# Designing a minibinder against a winged helix-turn-helix regulator

The target was a winged helix-turn-helix transcriptional regulator from a Chloroflexia bacterium, possibly a single domain of the full protein.

Target sequence: MKDLHLDPEDQRLVAMLRALGNPARVRIIKELRLRGVCQTGSLVDALPLSQSTISEHLRRLKETGIVTGDIDGPATCYCVDERAMAWLAAQLTKAPVPV

The starting design was an 86-residue minibinder: MSRLRLVAYIMYEAADDDDDIEFDDDEMEEIIDEAVKFAKKAAKIAISKGLDPFEIVFKIVFAIMKVIKKKKKKIKKKKKKKKKKQ

This is the structural model for those sequences.
Amino acid sequence: MKDLHLDPEDQRLVAMLRALGNPARVRIIKELRLRGVCQTGSLVDALPLSQSTISEHLRRLKETGIVTGDIDGPATCYCVDERAMAWLAAQLTKAPVPV
Amino acid sequence: MSRLRLVAYIMYEAADDDDDIEFDDDEMEEIIDEAVKFAKKAAKIAISKGLDPFEIVFKIVFAIMKVIKKKKKKIKKKKKKKKKKQ
């Protein structure tokens, strides 16, 4: 196994993908996107998770840039960052087939 | 290391395992190889269907996570049986 050298762009990829490695966080992202705007406080109604668990998952997602928001207390407003997701999709579909 | 193989390694390590069963390098590589195979298929399908970036990411990530979870579970089951027979 070769040593794993990661430049800053790959480090961002790693952080984002590690956050997506938890099914609960993926469900949170899907719910946020389904609602279409920054959401506050109501995720507990849509998910089989406690509010404290949801808040921790949102914090993890915000640390990676997948979710953005103006946090003024517990989990008040979070949105999916569409540009971050577009970047991630490009990383995952980058073929070694340049045009 | 290819981009999809790096992704599969990241997802392999990020998988939430509750068991303390360890995988050796050969088992890990087998899991990674299968995950990359399914990730490539998922990527081709997602692109061909014109899915938006959000759905592309989830389709590929879910393909990888599903394969890793399924193969880890299968290997853990075999190891528990082998331990019992030692």

The site lay mostly on the target's helices. Leu17, Val26, Ile29, Met85, Leu88, Ala89 and Leu92 offered nonpolar surface, accompanied by the charged Asp10, Lys30 and Arg33. The binder met this site mainly with its first and third helices.

All structures and effects on binding described here were computed, not measured. Each candidate was made by mutating the current lead, the best binder so far, and was compared with it.

## Candidate 1

With methionine 11 to isoleucine and isoleucine 56 to lysine, the binder was predicted to hold the target equally tightly, so neither was kept. Position 11, in the first helix, lost its contact with target Leu17, and binder Met65 left target Gly21. In the third helix, Lys56 still rested against target Ala89, plausibly using its hydrocarbon stem as isoleucine had.

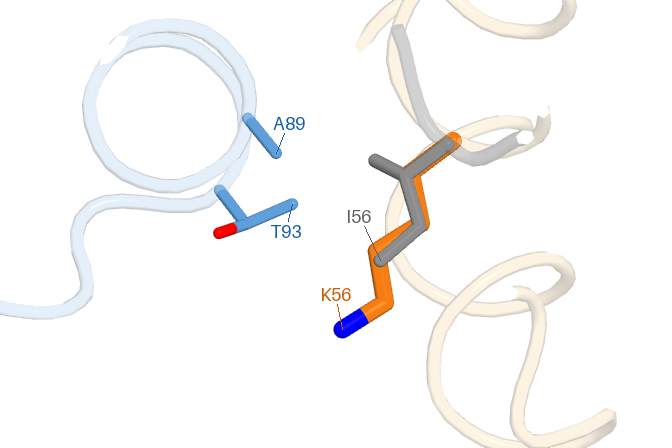
Isoleucine 56 to lysine near target Ala89 and Thr93, with the old side chain gray, the new one orange and target residues blue. Here and below, any dashes link polar atoms that lie close in one sampled model; some don't hold up in repeat predictions, and the text doesn't count them.

## Candidate 2

The binder with tyrosine 9 to methionine was expected to bind as avidly as the current lead, which stayed. Tyr9, in the first helix, had leaned on target Met1, whereas methionine found no stable partner. That terminal contact apparently contributed little.

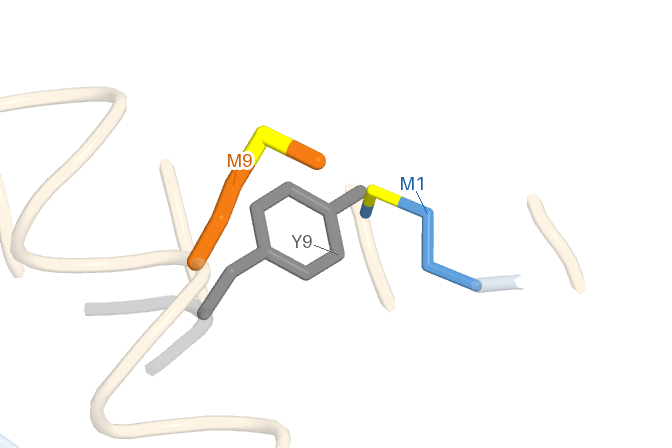
Tyrosine 9 to methionine, with target Met1.

## Candidate 3

Introducing phenylalanine 54 to methionine left modelled binding steady, and it was not adopted. This third-helix residue lost target Ile29 but retained Arg33, Val80 and Met85. A flexible nonpolar chain seemed an adequate substitute for the ring.

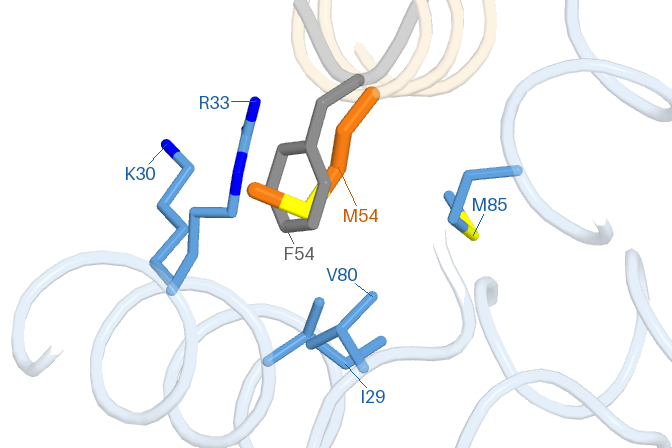
Phenylalanine 54 to methionine among target Ile29, Lys30, Arg33, Val80 and Met85.

## Candidate 4

In the prediction, valine 7 to alanine probably enhanced recognition of the target, and this candidate became the current lead. Valine had touched target Leu17 and Leu92. Alanine kept only Leu17, while neighboring binder Leu6 gained target Val14. The smaller side chain may have let the first helix settle more comfortably, and alanine also favors helices more than valine does.

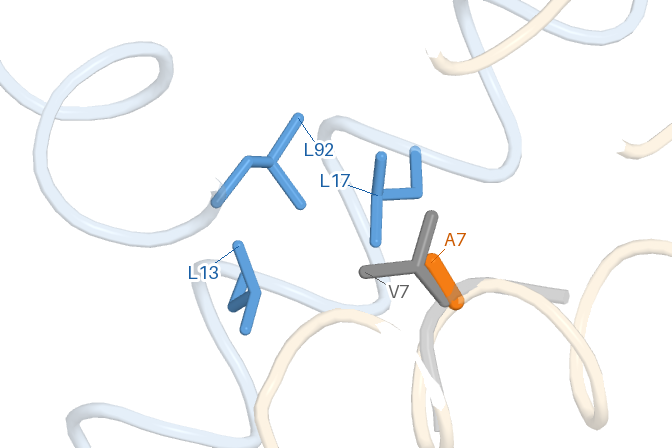
Valine 7 to alanine, with target Leu13, Leu17 and Leu92.

## Candidate 5

For methionine 11 to leucine with aspartate 16 to glutamate, the computed change in binding was negligible, and both were dropped. Met11 had lain against target Leu17 and Gly21; leucine only grazed these and Leu20. Loop position 16 had no persistent target contact with either acid.

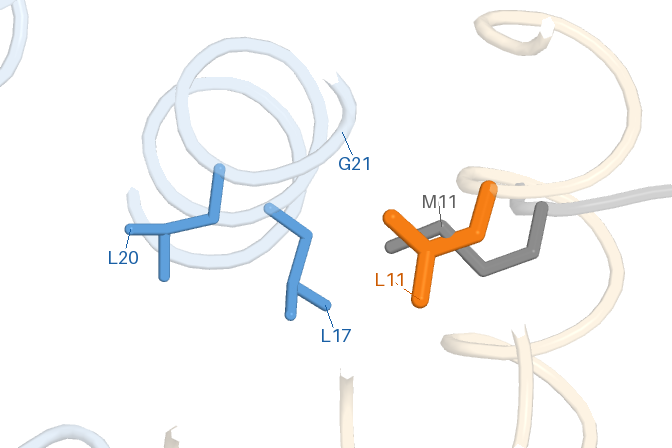
Methionine 11 to leucine near target Leu17, Leu20 and Gly21.

## Candidate 6

Introducing aspartate 52 to tyrosine was predicted to leave binding intact, so the lead stood. This loop residue gave up its salt bridge to target Arg33 and formed nothing lasting instead. Binder Met65 gained target Pro23, while binder Phe54 lost target Glu82. The bridge appeared dispensable, as solvent-exposed ion pairs often are.

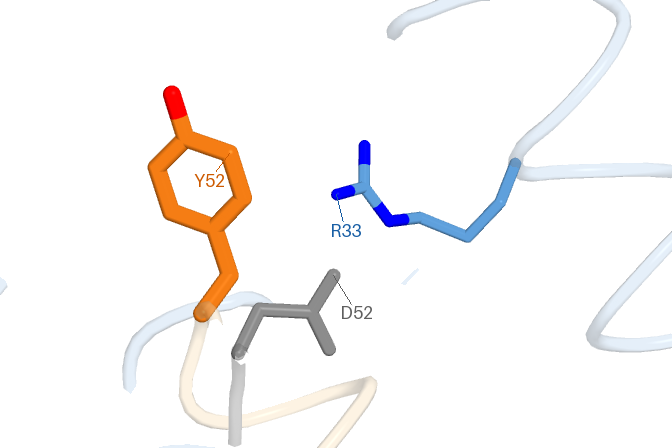
Aspartate 52 to tyrosine beside target Arg33.

## Candidate 7

With aspartate 25 to tyrosine, the target was expected to be held just as tightly, and the mutation was set aside. Neither residue at this second-helix position engaged the target, which probably explained the indifference.

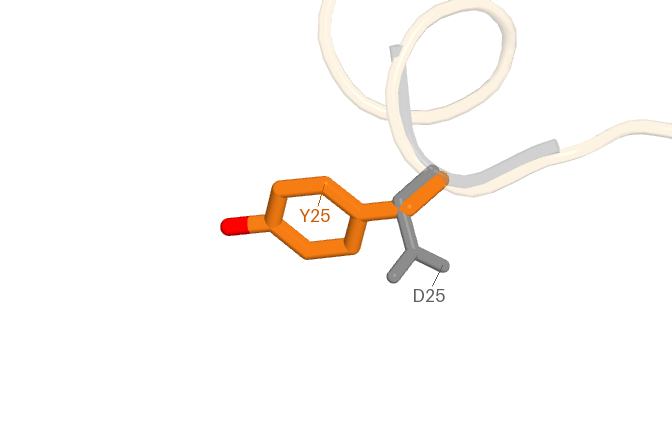
Aspartate 25 to tyrosine, with the old binder overlaid on the new pose and no target residue near enough to draw.

## Candidate 8

The binder with leucine 4 to methionine and glutamate 55 to methionine was predicted to match the current lead, and did not replace it. Position 4, in the first helix, loosened its contact with target Leu92, while position 55, in the third, only brushed target Arg33 before and after. Binder Val57 and Phe54 lost target Leu92 and Glu82 respectively, and binder Met65 gained target Pro23.

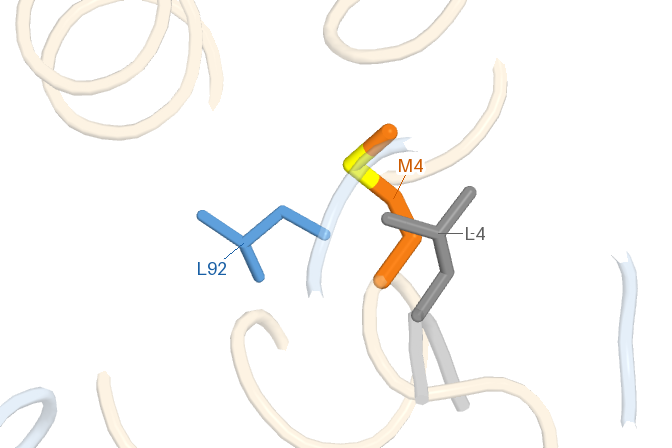
Leucine 4 to methionine, with target Leu92.

## Candidate 9

Glutamate 55 to aspartate gave unchanged binding in the model and was not retained. The shorter acid turned a glancing contact with target Arg33 into a salt bridge, and binder Phe58 and Met65 picked up target Met85 and Pro23 respectively. The contacts did not explain why these gains brought no benefit.

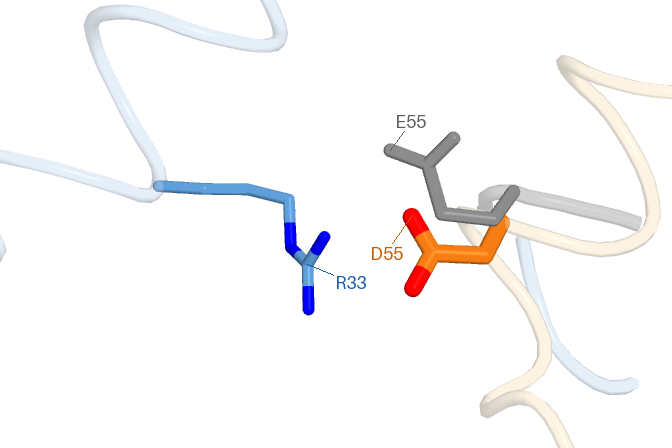
Glutamate 55 to aspartate beside target Arg33.

## Candidate 10

According to the model, aspartate 25 to glycine probably left recognition intact, and the lead was unchanged. Like aspartate and tyrosine, glycine made no lasting target contact here, suggesting that side-chain size mattered little away from the interface.

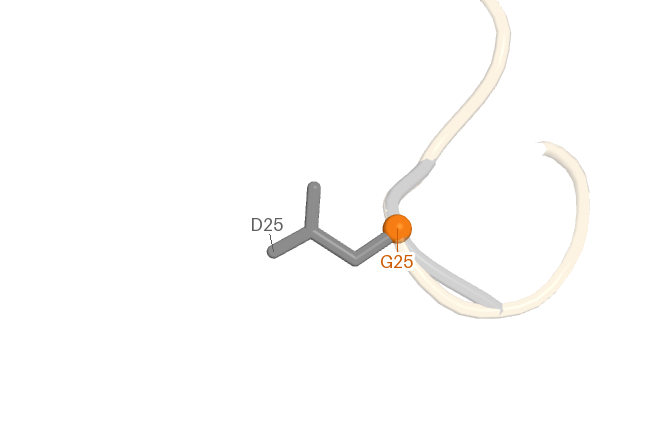
Aspartate 25 to glycine, with the old binder superimposed on the new pose and no target residue within drawing range.

## Candidate 11

The computed effect of tyrosine 9 to isoleucine was essentially nil, so tyrosine stayed. In the current lead Tyr9 had no dependable target partner, and isoleucine found none either, although binder Met65 reached target Pro23. As with methionine, the ring seemed unnecessary.

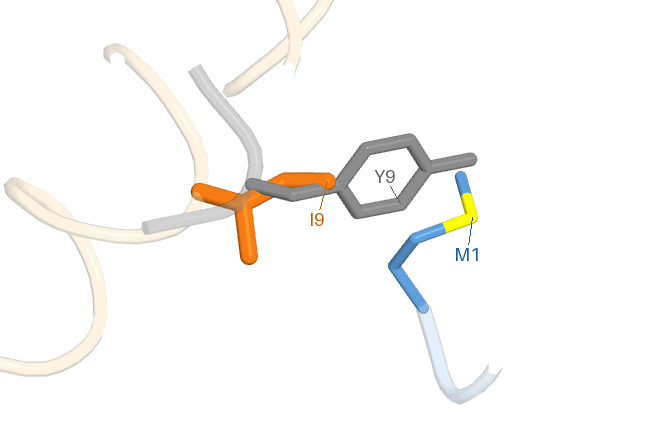
Tyrosine 9 to isoleucine, with target Met1.

## Candidate 12

Introducing arginine 3 to lysine raised predicted binding, making this the current lead. Lysine preserved this first-helix position's salt bridge to target Asp10 and its packing against Leu13 and Gln91, but lost arginine's hydrogen bond to Gln91. A slimmer cation may have fitted better, though the contacts alone did not account for the gain.

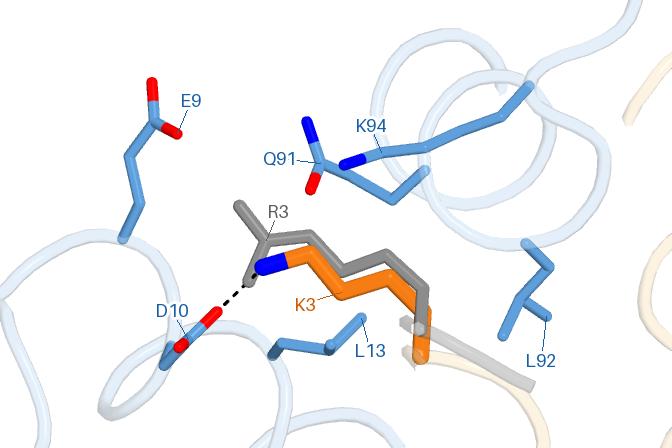
Arginine 3 to lysine among target Glu9, Asp10, Leu13, Gln91, Leu92 and Lys94.

## Candidate 13

With leucine 4 to isoleucine and tyrosine 9 to glutamate, the target was predicted to be held more weakly, and both were discarded. Ile4 only skimmed target Leu92, and Glu9 just reached target Met1. Binder Ile56 lost target Ala89, while binder Leu6 gained target Leu13. Branching near the backbone or the added charge could have been responsible, but neither was tested alone.

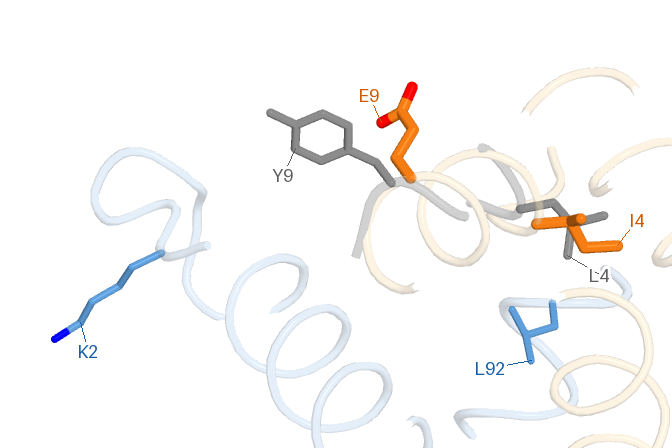
Leucine 4 to isoleucine and tyrosine 9 to glutamate, with target Lys2 and Leu92.

## Candidate 14

The binder with isoleucine 60 to tyrosine was expected to bind less avidly than the current lead, and was rejected. In the third helix, tyrosine kept isoleucine's contact with target Leu92, hydrogen-bonded to its backbone and reached Thr93. Binder Leu6 and Val61 gained target Leu13 and Leu20 respectively, but binder Leu4 lost target Leu92. The bulky ring may have disturbed the packing there.

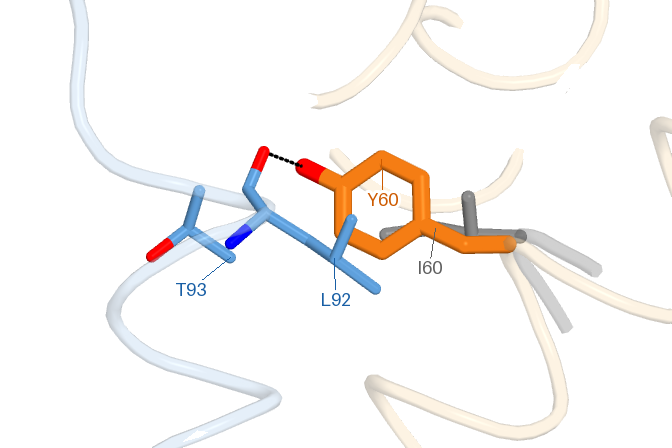
Isoleucine 60 to tyrosine against target Leu92 and Thr93.

## Candidate 15

Introducing leucine 51 to methionine left modelled binding level, and leucine remained. This loop position had no regular contact with the target in either form, so a conservative swap presumably had little to alter.

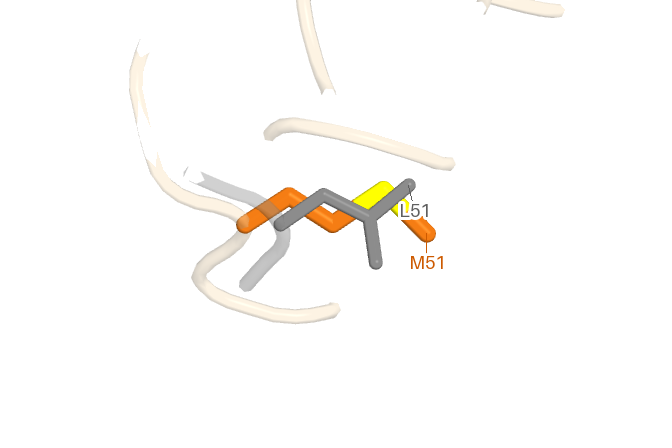
Leucine 51 to methionine, with no target residue close enough to show.

## Candidate 16

Phenylalanine 54 to aspartate with phenylalanine 58 to isoleucine probably preserved recognition, by the prediction, and the pair was not kept. Asp54 lost target Ile29, Val80 and Glu82, but still touched Met85 and Arg33, forming a salt bridge with the latter. Ile58, a helical turn away, kept target Ile29 and Lys30 but lost Val26, while binder Met65 gained target Asn22. The ion pair may have offset the reduced packing.

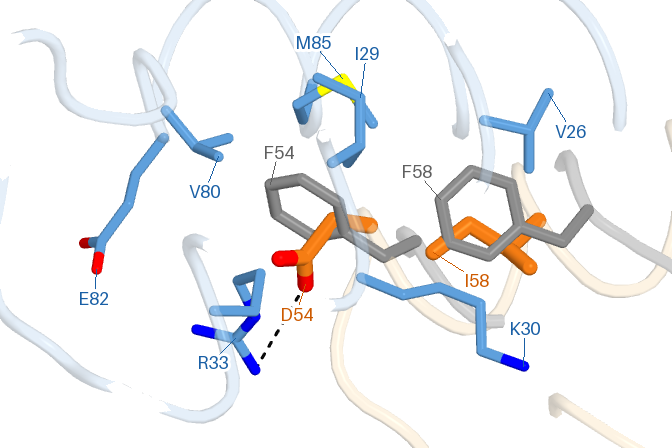
Phenylalanine 54 to aspartate and phenylalanine 58 to isoleucine, with target Val26, Ile29, Lys30, Arg33, Val80, Glu82 and Met85.

## Candidate 17

For lysine 3 to phenylalanine with phenylalanine 58 to glycine, the computed change was a large decrease in binding, and both were abandoned. Phe3 touched target Leu13, Gln91 and Leu92 but could not pair with Asp10. Gly58 surrendered target Val26, Ile29 and Lys30. Binder Phe54 shifted from target Val80 and Glu82 toward Lys30, and binder Met11 left target Gly21. The lost charge, the lost packing and glycine's poor helix propensity were all plausible causes that could not be separated.

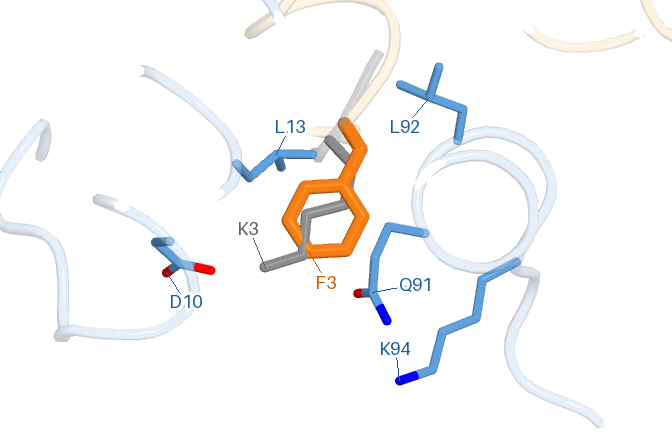
Lysine 3 to phenylalanine among target Asp10, Leu13, Gln91, Leu92 and Lys94.

## Candidate 18

Introducing valine 57 to threonine lowered predicted binding, so valine stayed. From the third helix, valine had nestled among target Met85, Leu88, Ala89 and Leu92; threonine retained only Met85 and Leu88. Because the residues are similar in shape, the likely cost was placing a hydroxyl in nonpolar surroundings.

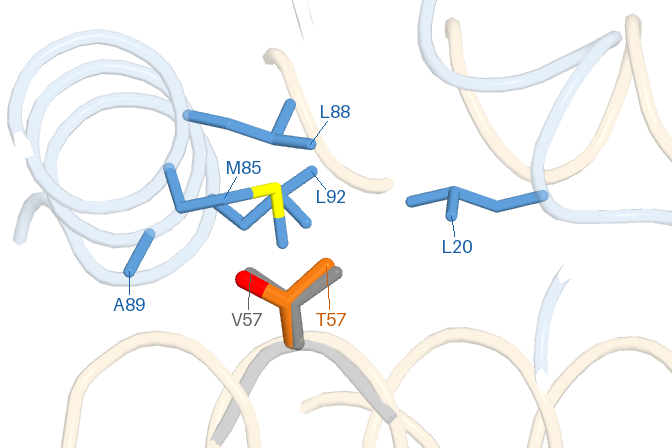
Valine 57 to threonine among target Leu20, Met85, Leu88, Ala89 and Leu92.

## Candidate 19

With isoleucine 47 to leucine and phenylalanine 62 to glutamate, the target was predicted to be held more tightly, and both were carried forward. Leu47, in the second helix, kept target Thr93 and added Ala95. In the third helix, Phe62 had lacked a consistent partner in the current lead, whereas glutamate formed a salt bridge with target Lys30. Binder Pro53 also gained target Met85. Either mutation, or both, could have supplied the benefit.

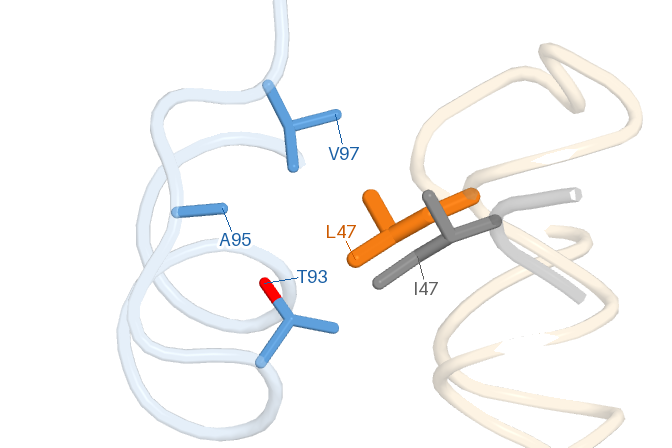
Isoleucine 47 to leucine near target Thr93, Ala95 and Val97.

## The final design

Candidate 19 was the best overall, combining arginine 3 to lysine, valine 7 to alanine, isoleucine 47 to leucine and phenylalanine 62 to glutamate. It was predicted to bind far better than the starting design, with a confidently modelled interface.

Final sequence: MSKLRLAAYIMYEAADDDDDIEFDDDEMEEIIDEAVKFAKKAAKIALSKGLDPFEIVFKIVEAIMKVIKKKKKKIKKKKKKKKKKQ

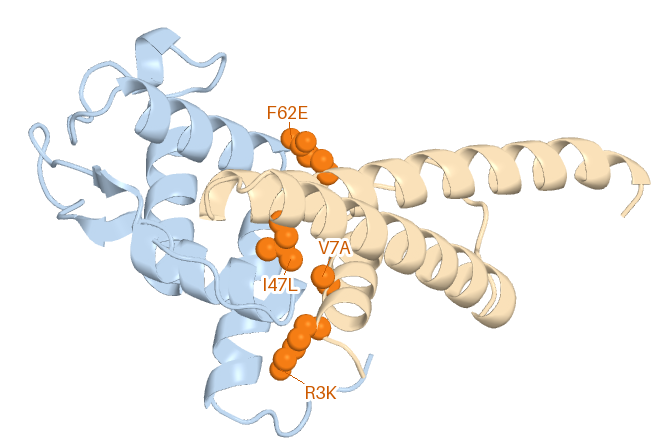
The final complex, with the target pale blue, the binder pale orange and side chains that differ from the start as orange spheres.

## What this target wants from a binder

The predictions favored a nonpolar core with complementary charges around it. On the binder's third helix, that meant valine at 57 against target Met85, Leu88 and Ala89, isoleucine at 60 against target Leu92, and a hydrophobic side chain at 58 against target Ile29 and Lys30. On the first helix, they favored a small alanine at 7 facing target Leu17 and lysine at 3 pairing with target Asp10. Leucine at 47 near target Thr93 and Ala95 and glutamate at 62 opposite target Lys30 were favored as a pair.

Binder positions 25 and 51 tolerated the changes tried, as did 52, 54 and 55 around target Arg33, where an added salt bridge brought no predicted gain. The predictions argued against polar threonine at 57, bulky tyrosine at 60, isoleucine at 4 combined with glutamate at 9, and especially phenylalanine at 3 combined with glycine at 58.